Researcher: The target is a DUF1436 domain-containing protein from Rhodobacterales: MLTTEEWIAKRRAEAAERKKRAKPPKVSKDAIINAHRAFTKIVSFAVYRSGCPDPKGYNEYLEPNMNAEDIGREARAALMASRFITPDHPEWESIMRFPTKEEIKALDEAEKARAGVKTLKALYNGAGSVTLTLQDAKIRLKPWRYRGRSSWEGIRGHEDTVLPEDVSDEAFGKAILDALDVSRSA

The starting minibinder is: DDWEFLRDYQGPFLKKYAKKLGVDMSEEELEEIFARYKKEYGDFPNLLNAARVLLKYVEEFAKKVQ

Here is the predicted structure of the unmutated complex.
Amino acid sequence: MLTTEEWIAKRRAEAAERKKRAKPPKVSKDAIINAHRAFTKIVSFAVYRSGCPDPKGYNEYLEPNMNAEDIGREARAALMASRFITPDHPEWESIMRFPTKEEIKALDEAEKARAGVKTLKALYNGAGSVTLTLQDAKIRLKPWRYRGRSSWEGIRGHEDTVLPEDVSDEAFGKAILDALDVSRSA
Amino acid sequence: DDWEFLRDYQGPFLKKYAKKLGVDMSEEELEEIFARYKKEYGDFPNLLNAARVLLKYVEEFAKKVQ
């Protein structure tokens, strides 16, 4: 039986070997909008195959119930702040990782406090979530279904909205608001 | 794919977390944790969402074996 350290080394070697055979992922810019009753949170991602909140990127708690032009403008700013990071990037290990249990708890407590609520259930009541992906001069909007316990899942059978990259802020924001409605109704 | 990437880069973190809870999860038990997540959620939006679910699955596993 392998020690934990030996198991970790083995897993990393296997991942490195798969990387040699795997086609590199296509570059994209990604962001997420989490609309709560108390605030609209917009976060840009550091991206490779999946996304992670980027501490050096766009990170804002904005007003609840933003109008289309405002949310479209801010969402575009978040997409533009997104950066593609490869495994050889000096910041890779500090960014492309799971948060610790303690970090998750601190985030949850901070957001409950900002919303003036005592439970995660209250924080997520009526919440919506949409990811934005800019790739190949198109922006894809993917709504998510709330599953509880601050977690989200894909919506079966939903076709994501796709917009040209040069869409106006107002049209972009309207599509975002529609996708948030899909998310809340899922 | 994205699930293989998640497993490869975050599986070691989950094994370390389980060990911190007093459980030495086998490779097969970790694969079951990832398979459960994929089956129940279908997709994931980011690493924070994945962490919220998978850390909880590890905690459930540790509770059952103790």

Modeller: Every structure and every effect on binding here is a computational judgement of a modelled interface, not a measurement.

Researcher: What does p.Tyr17Trp/p.Lys20Tyr/p.Tyr41Trp do to the binder?

Modeller: Predicted affinity decreases sharply. Binder Tyr41 hydrogen-bonds to target Ser151 and, backbone to backbone, to Gly154. Tryptophan covers much the same patch but makes neither bond, and the neighbouring binder Glu40 loses its salt bridge to target Arg147. Binder Trp17 rests against target Lys101, while Tyr20 finds no lasting partner. The lost polar contacts may be the cost, though the substitutions are not separated.

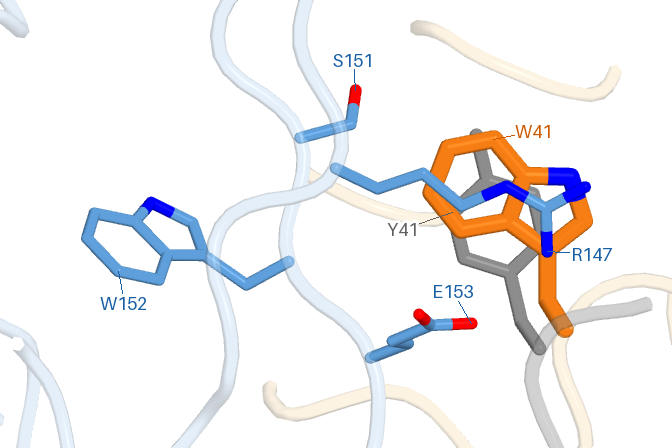
Binder p.Tyr41Trp beside target Arg147, Ser151, Trp152 and Glu153, with the old side chain gray, the new one orange and target residues blue. Only one of the repeated predictions is pictured each time, with dashes for its possible hydrogen bonds; the text counts only contacts that most of the models share.

Researcher: What about p.Ala50Gln, in the third helix?

Modeller: It ranks worse than the parent sequence, which is still the starting design. Glutamine keeps alanine's contact with target Phe98 and adds a hydrogen bond to target Ser50. Those contacts don't explain the decline; perhaps a longer, polar side chain is costly to bury here.

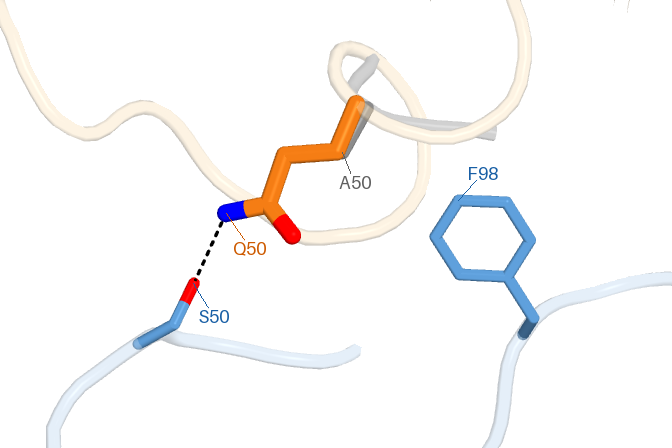
Binder p.Ala50Gln with target Ser50 and Phe98.

Researcher: And p.Arg7Lys, in the first helix?

Modeller: Predicted affinity is essentially unchanged. Binder Arg7 lies near the like charges of target Arg11 and Arg18, whereas lysine has no persistent contact. That repulsion appears to matter little, and the parent sequence stays.

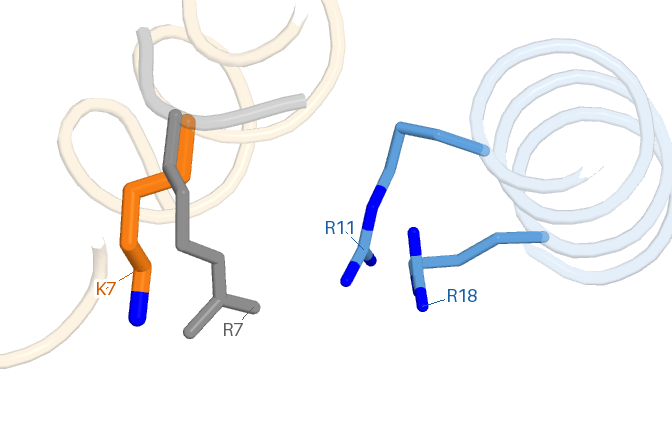
Binder p.Arg7Lys with target Arg11 and Arg18.

Researcher: How does p.Pro45Phe/p.Asn49Tyr/p.Leu54Trp fare?

Modeller: This mutant comes out far behind in the prediction. In the binder's loop, Phe45 keeps proline's contact with target Trp144 and also reaches Ile32, Thr131 and Trp152. Binder Tyr49 trades a hydrogen bond to the target's Trp152 backbone for one to Asn34, and binder Trp54 stays on target Phe98. However, binder Leu6 and Gln10 lose interactions with that phenylalanine, so the added bulk may shift the first helix.

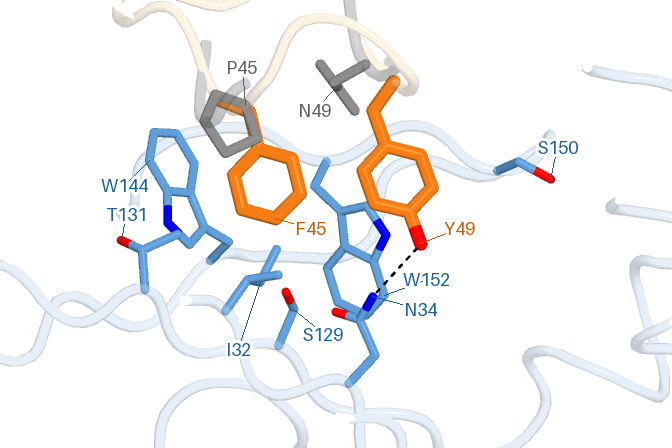
Binder p.Pro45Phe/p.Asn49Tyr with target residues including Ile32, Asn34, Trp144 and Trp152.

Researcher: What happens with p.Asn49Asp?

Modeller: Predicted affinity increases, and this becomes the parent sequence. Early in the third helix, asparagine lies against target Ser151 and bonds to the Trp152 backbone; aspartate only grazes that region. Elsewhere, binder Leu48 gains contact with target Pro53, and binder Glu31 packs against target Arg11. The local contacts don't explain the gain, though a negative charge may suit a target stretch carrying Arg147 and Arg149.

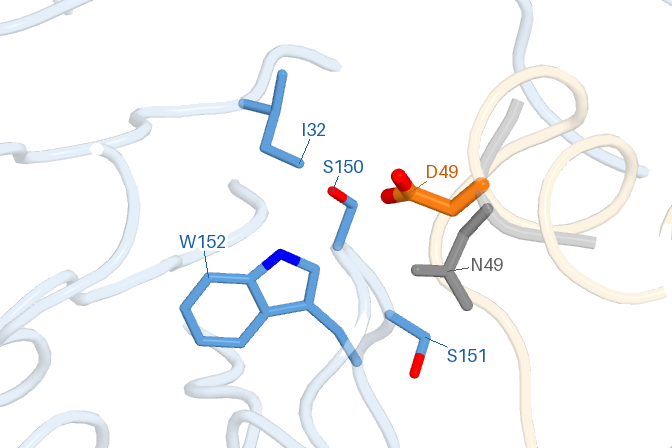
Binder p.Asn49Asp with target Ile32, Ser150, Ser151 and Trp152.

Researcher: On that background, what of p.Tyr17Lys/p.Glu28Asp/p.Glu40Asp?

Modeller: The combination is predicted to weaken binding. In the binder's second helix, Asp40 keeps the backbone hydrogen bond to target Arg147 but loses the salt bridge, plausibly because aspartate is shorter. Binder Asp28 leaves target Trp7, and binder Lys17 gives up tyrosine's faint contact with target Lys101. Any of these could contribute.

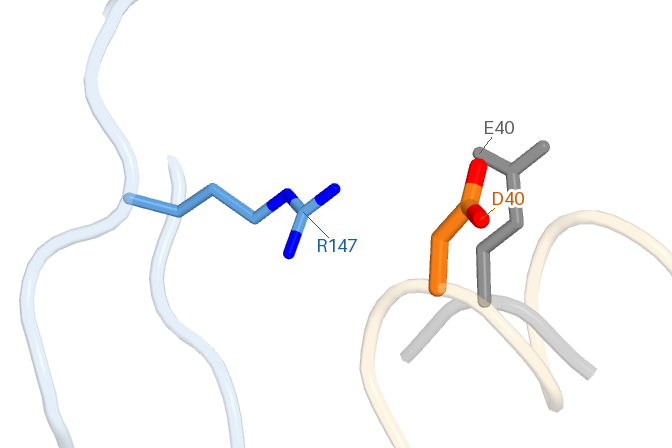
Binder p.Glu40Asp with target Arg147.

Researcher: And p.Phe44Leu/p.Leu48Tyr/p.Leu54Val?

Modeller: It ranks worse. Binder Tyr48 extends beyond target Pro53 to Pro99, Ile104 and Leu107, and bonds to the Glu103 backbone. But the smaller binder Leu44 and Val54 largely withdraw from target Ser50 and Phe98, respectively. That lost packing may outweigh whatever tyrosine adds.

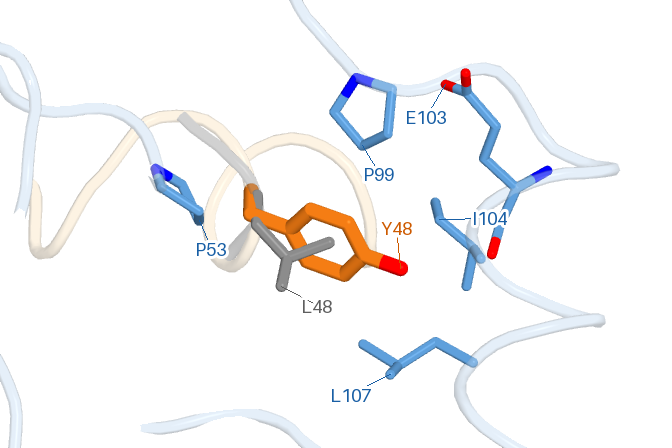
Binder p.Leu48Tyr with target Pro53, Pro99, Glu103, Ile104 and Leu107.

Researcher: What does p.Glu4Gln/p.Arg7Ala/p.Tyr17Phe give?

Modeller: It comes out about level in the prediction and is not kept. Binder Gln4 still touches target Arg18 but cannot form glutamate's salt bridge. Binder Ala7 removes a positive charge near target Arg11 and Arg18, and binder Phe17 settles against target Lys101. The effects may cancel, or each may be small.

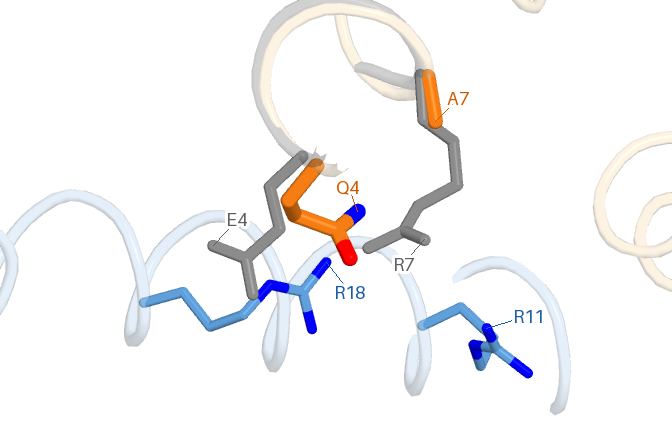
Binder p.Glu4Gln/p.Arg7Ala with target Arg11 and Arg18.

Researcher: How about p.Phe13Ile/p.Asp43Tyr/p.Ala51Val?

Modeller: This mutant ranks far worse, and its placement is too uncertain to describe new contacts. In the parent sequence, binder Phe13 and Ala51 both meet target Phe98, while binder Asp43 pairs with target Lys142 and lies against Trp144. Branched replacements could disturb the fit around that phenylalanine, and tyrosine removes the charge, but the cause is unresolved.

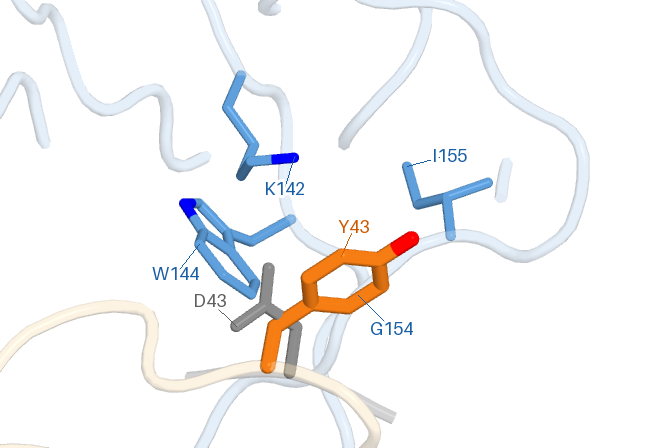
Binder p.Asp43Tyr with target Lys142, Trp144, Gly154 and Ile155.

Researcher: And p.Glu27Asp, in the second helix?

Modeller: Predicted affinity holds about steady, so glutamate stays. Where it only brushes target Ile8, aspartate contacts Trp7 and forms a salt bridge with Arg11. Binder Glu4 and Glu31 meanwhile lose contacts with the target's arginines, possibly offsetting that gain.

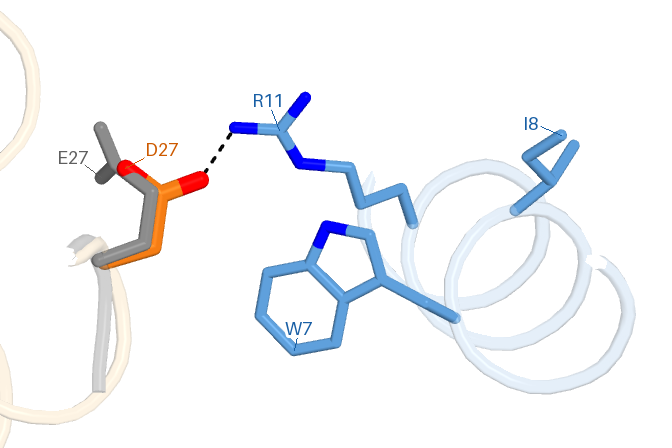
Binder p.Glu27Asp with target Trp7, Ile8 and Arg11.

Researcher: What follows from p.Glu27Phe/p.Asp49Tyr/p.Leu55Trp?

Modeller: It is predicted to destabilize the complex greatly. Binder Phe27 reaches target Thr4 and Trp7, binder Tyr49 bonds to target Asn34, and binder Trp55 adds target Phe98 and a bond to the Pro99 backbone. Other contacts disappear, including binder Tyr9 against target Trp92. Losing the favourable Asp49 is a plausible cause, and both mutants with tyrosine there fall far behind, though neither isolates it.

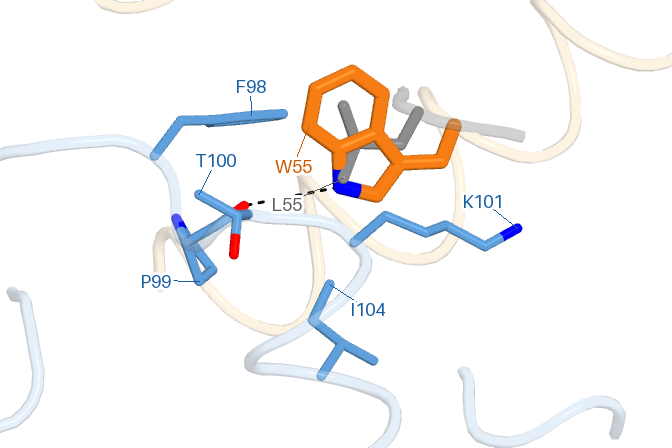
Binder p.Leu55Trp with target residues including Phe98, Pro99 and Lys101.

Researcher: What about p.Leu47Pro, at the start of the third helix?

Modeller: Predicted affinity decreases steeply. Leucine nestles against target Cys52, Met96 and Phe98, and its backbone hydrogen-bonds to that of Gly51. Proline retains only the Cys52 contact. It has neither a backbone NH nor leucine's reach, which probably accounts for the result.

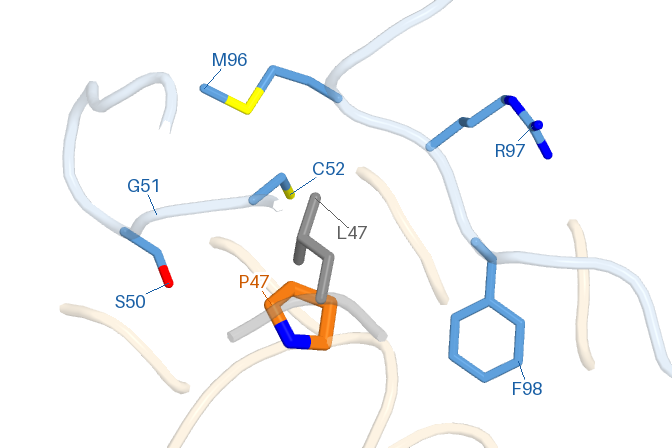
Binder p.Leu47Pro with target residues including Gly51, Cys52, Met96 and Phe98.

Researcher: And p.Asp1Met/p.Glu4Gln/p.Gln10Gly?

Modeller: Together they are predicted to strengthen binding, and all enter the parent sequence. Binder Met1 touches target Ser50 where aspartate had no stable partner, and binder Asp2 gains a salt bridge to target Arg49. Binder Gln4 gives up the salt bridge to target Arg18, while binder Gly10 loses glutamine's packing and its bond to the target's Phe98 backbone. The binder's N-terminal end may sit better, but no single substitution can take the credit.

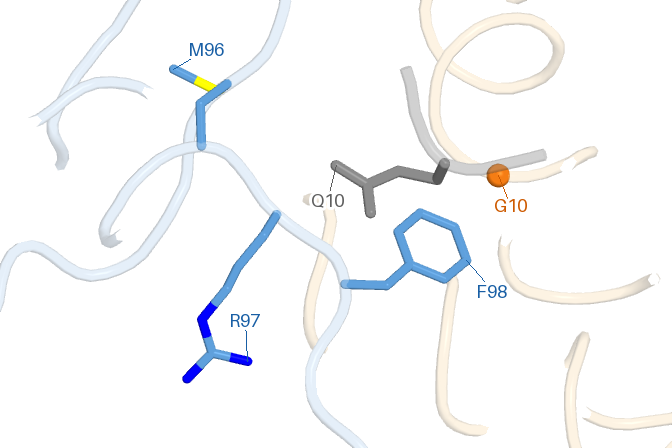
Binder p.Gln10Gly with target Met96, Arg97 and Phe98.

Researcher: How does p.Leu47Pro/p.Arg52Lys/p.Leu55Tyr compare?

Modeller: It comes out behind in the prediction. Binder Pro47 again loses the bond to target Gly51. Binder Lys52 hydrogen-bonds to target Ser150 but lacks arginine's salt bridge to Asp108, and binder Tyr55 spreads from target Lys101 onto Phe98, Thr100 and Ile104. Proline is the likeliest cause, given its effect alone.

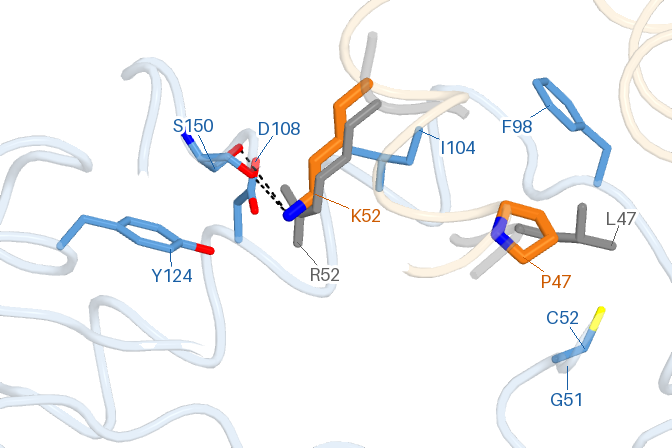
Binder p.Leu47Pro/p.Arg52Lys with target residues including Gly51, Cys52, Asp108 and Ser150.

Researcher: What does p.Leu6Phe do?

Modeller: It ranks about the same and is not carried forward. Either side chain reaches target Phe98 from the first helix, and polar contacts elsewhere are both gained and lost. The aromatic ring seems to offer nothing beyond leucine.

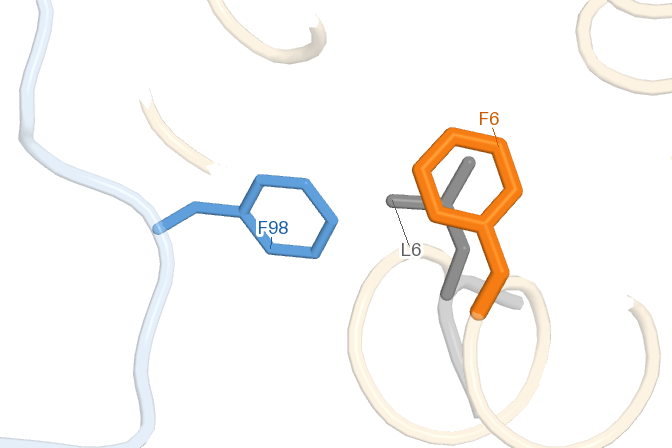
Binder p.Leu6Phe with target Phe98.

Researcher: And p.Tyr9Ile?

Modeller: It is predicted to stabilize the complex and joins the parent sequence. Tyrosine, in the first helix, hydrogen-bonds to target Trp92 and lies against it and Met96. Isoleucine instead lines target Met96, Arg97 and Phe98. Binder Leu14 regains contact with that phenylalanine as binder Leu47 loses it. A compact hydrophobic side chain may fit this target loop better.

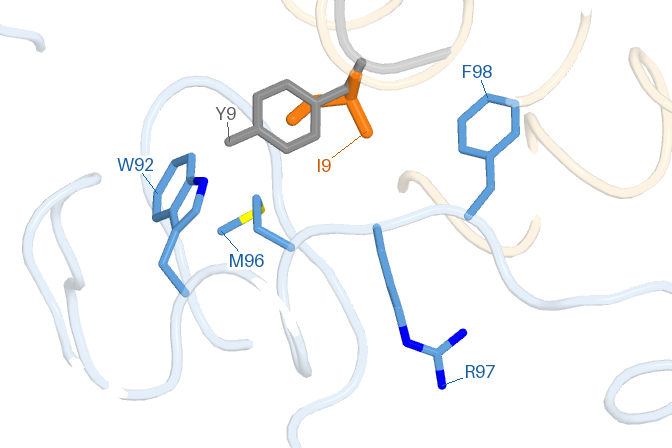
Binder p.Tyr9Ile with target Trp92, Met96, Arg97 and Phe98.

Researcher: Which design is best overall?

Modeller: The one carrying p.Asp1Met/p.Glu4Gln/p.Tyr9Ile/p.Gln10Gly/p.Asn49Asp ranks far better than the start, with a confidently predicted interface: MDWQFLRDIGGPFLKKYAKKLGVDMSEEELEEIFARYKKEYGDFPNLLDAARVLLKYVEEFAKKVQ

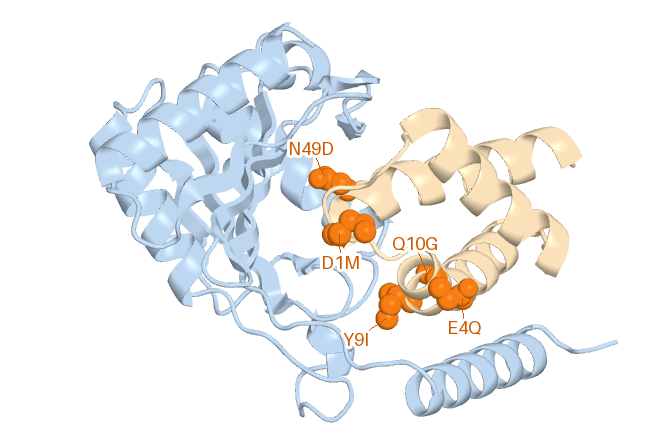
The final complex, with the target pale blue, the binder pale orange and side chains that differ from the start as orange spheres.

Researcher: What does this target want from a binder?

Modeller: The predictions favor hydrophobic packing around the target's Met96 to Pro99 loop, especially Phe98. The binder supplies it through Ile9, Phe13, Leu14, Ala51, Leu54 and either leucine or phenylalanine at position 6. Nearby, they favor binder Leu47, with its backbone bond to target Gly51, aspartate at binder position 49, and alanine over glutamine at 50. Binder Met1, Gln4 and Gly10 are supported only as a set.

Around that core, the best design pairs binder Asp2, Asp8, Glu40, Asp43 and Glu59 with target Arg49, Arg18, Arg147, Lys142 and Lys101, respectively. Binder Arg52 pairs with target Asp108, and binder Tyr41 hydrogen-bonds to target Ser151, although no mutant isolates these polar contacts.

The predictions argue against proline at binder position 47 and, less directly, tyrosine at 49 or several bulky aromatics introduced together. Such mutants can touch new parts of the target while losing established contacts, and their predicted affinity falls.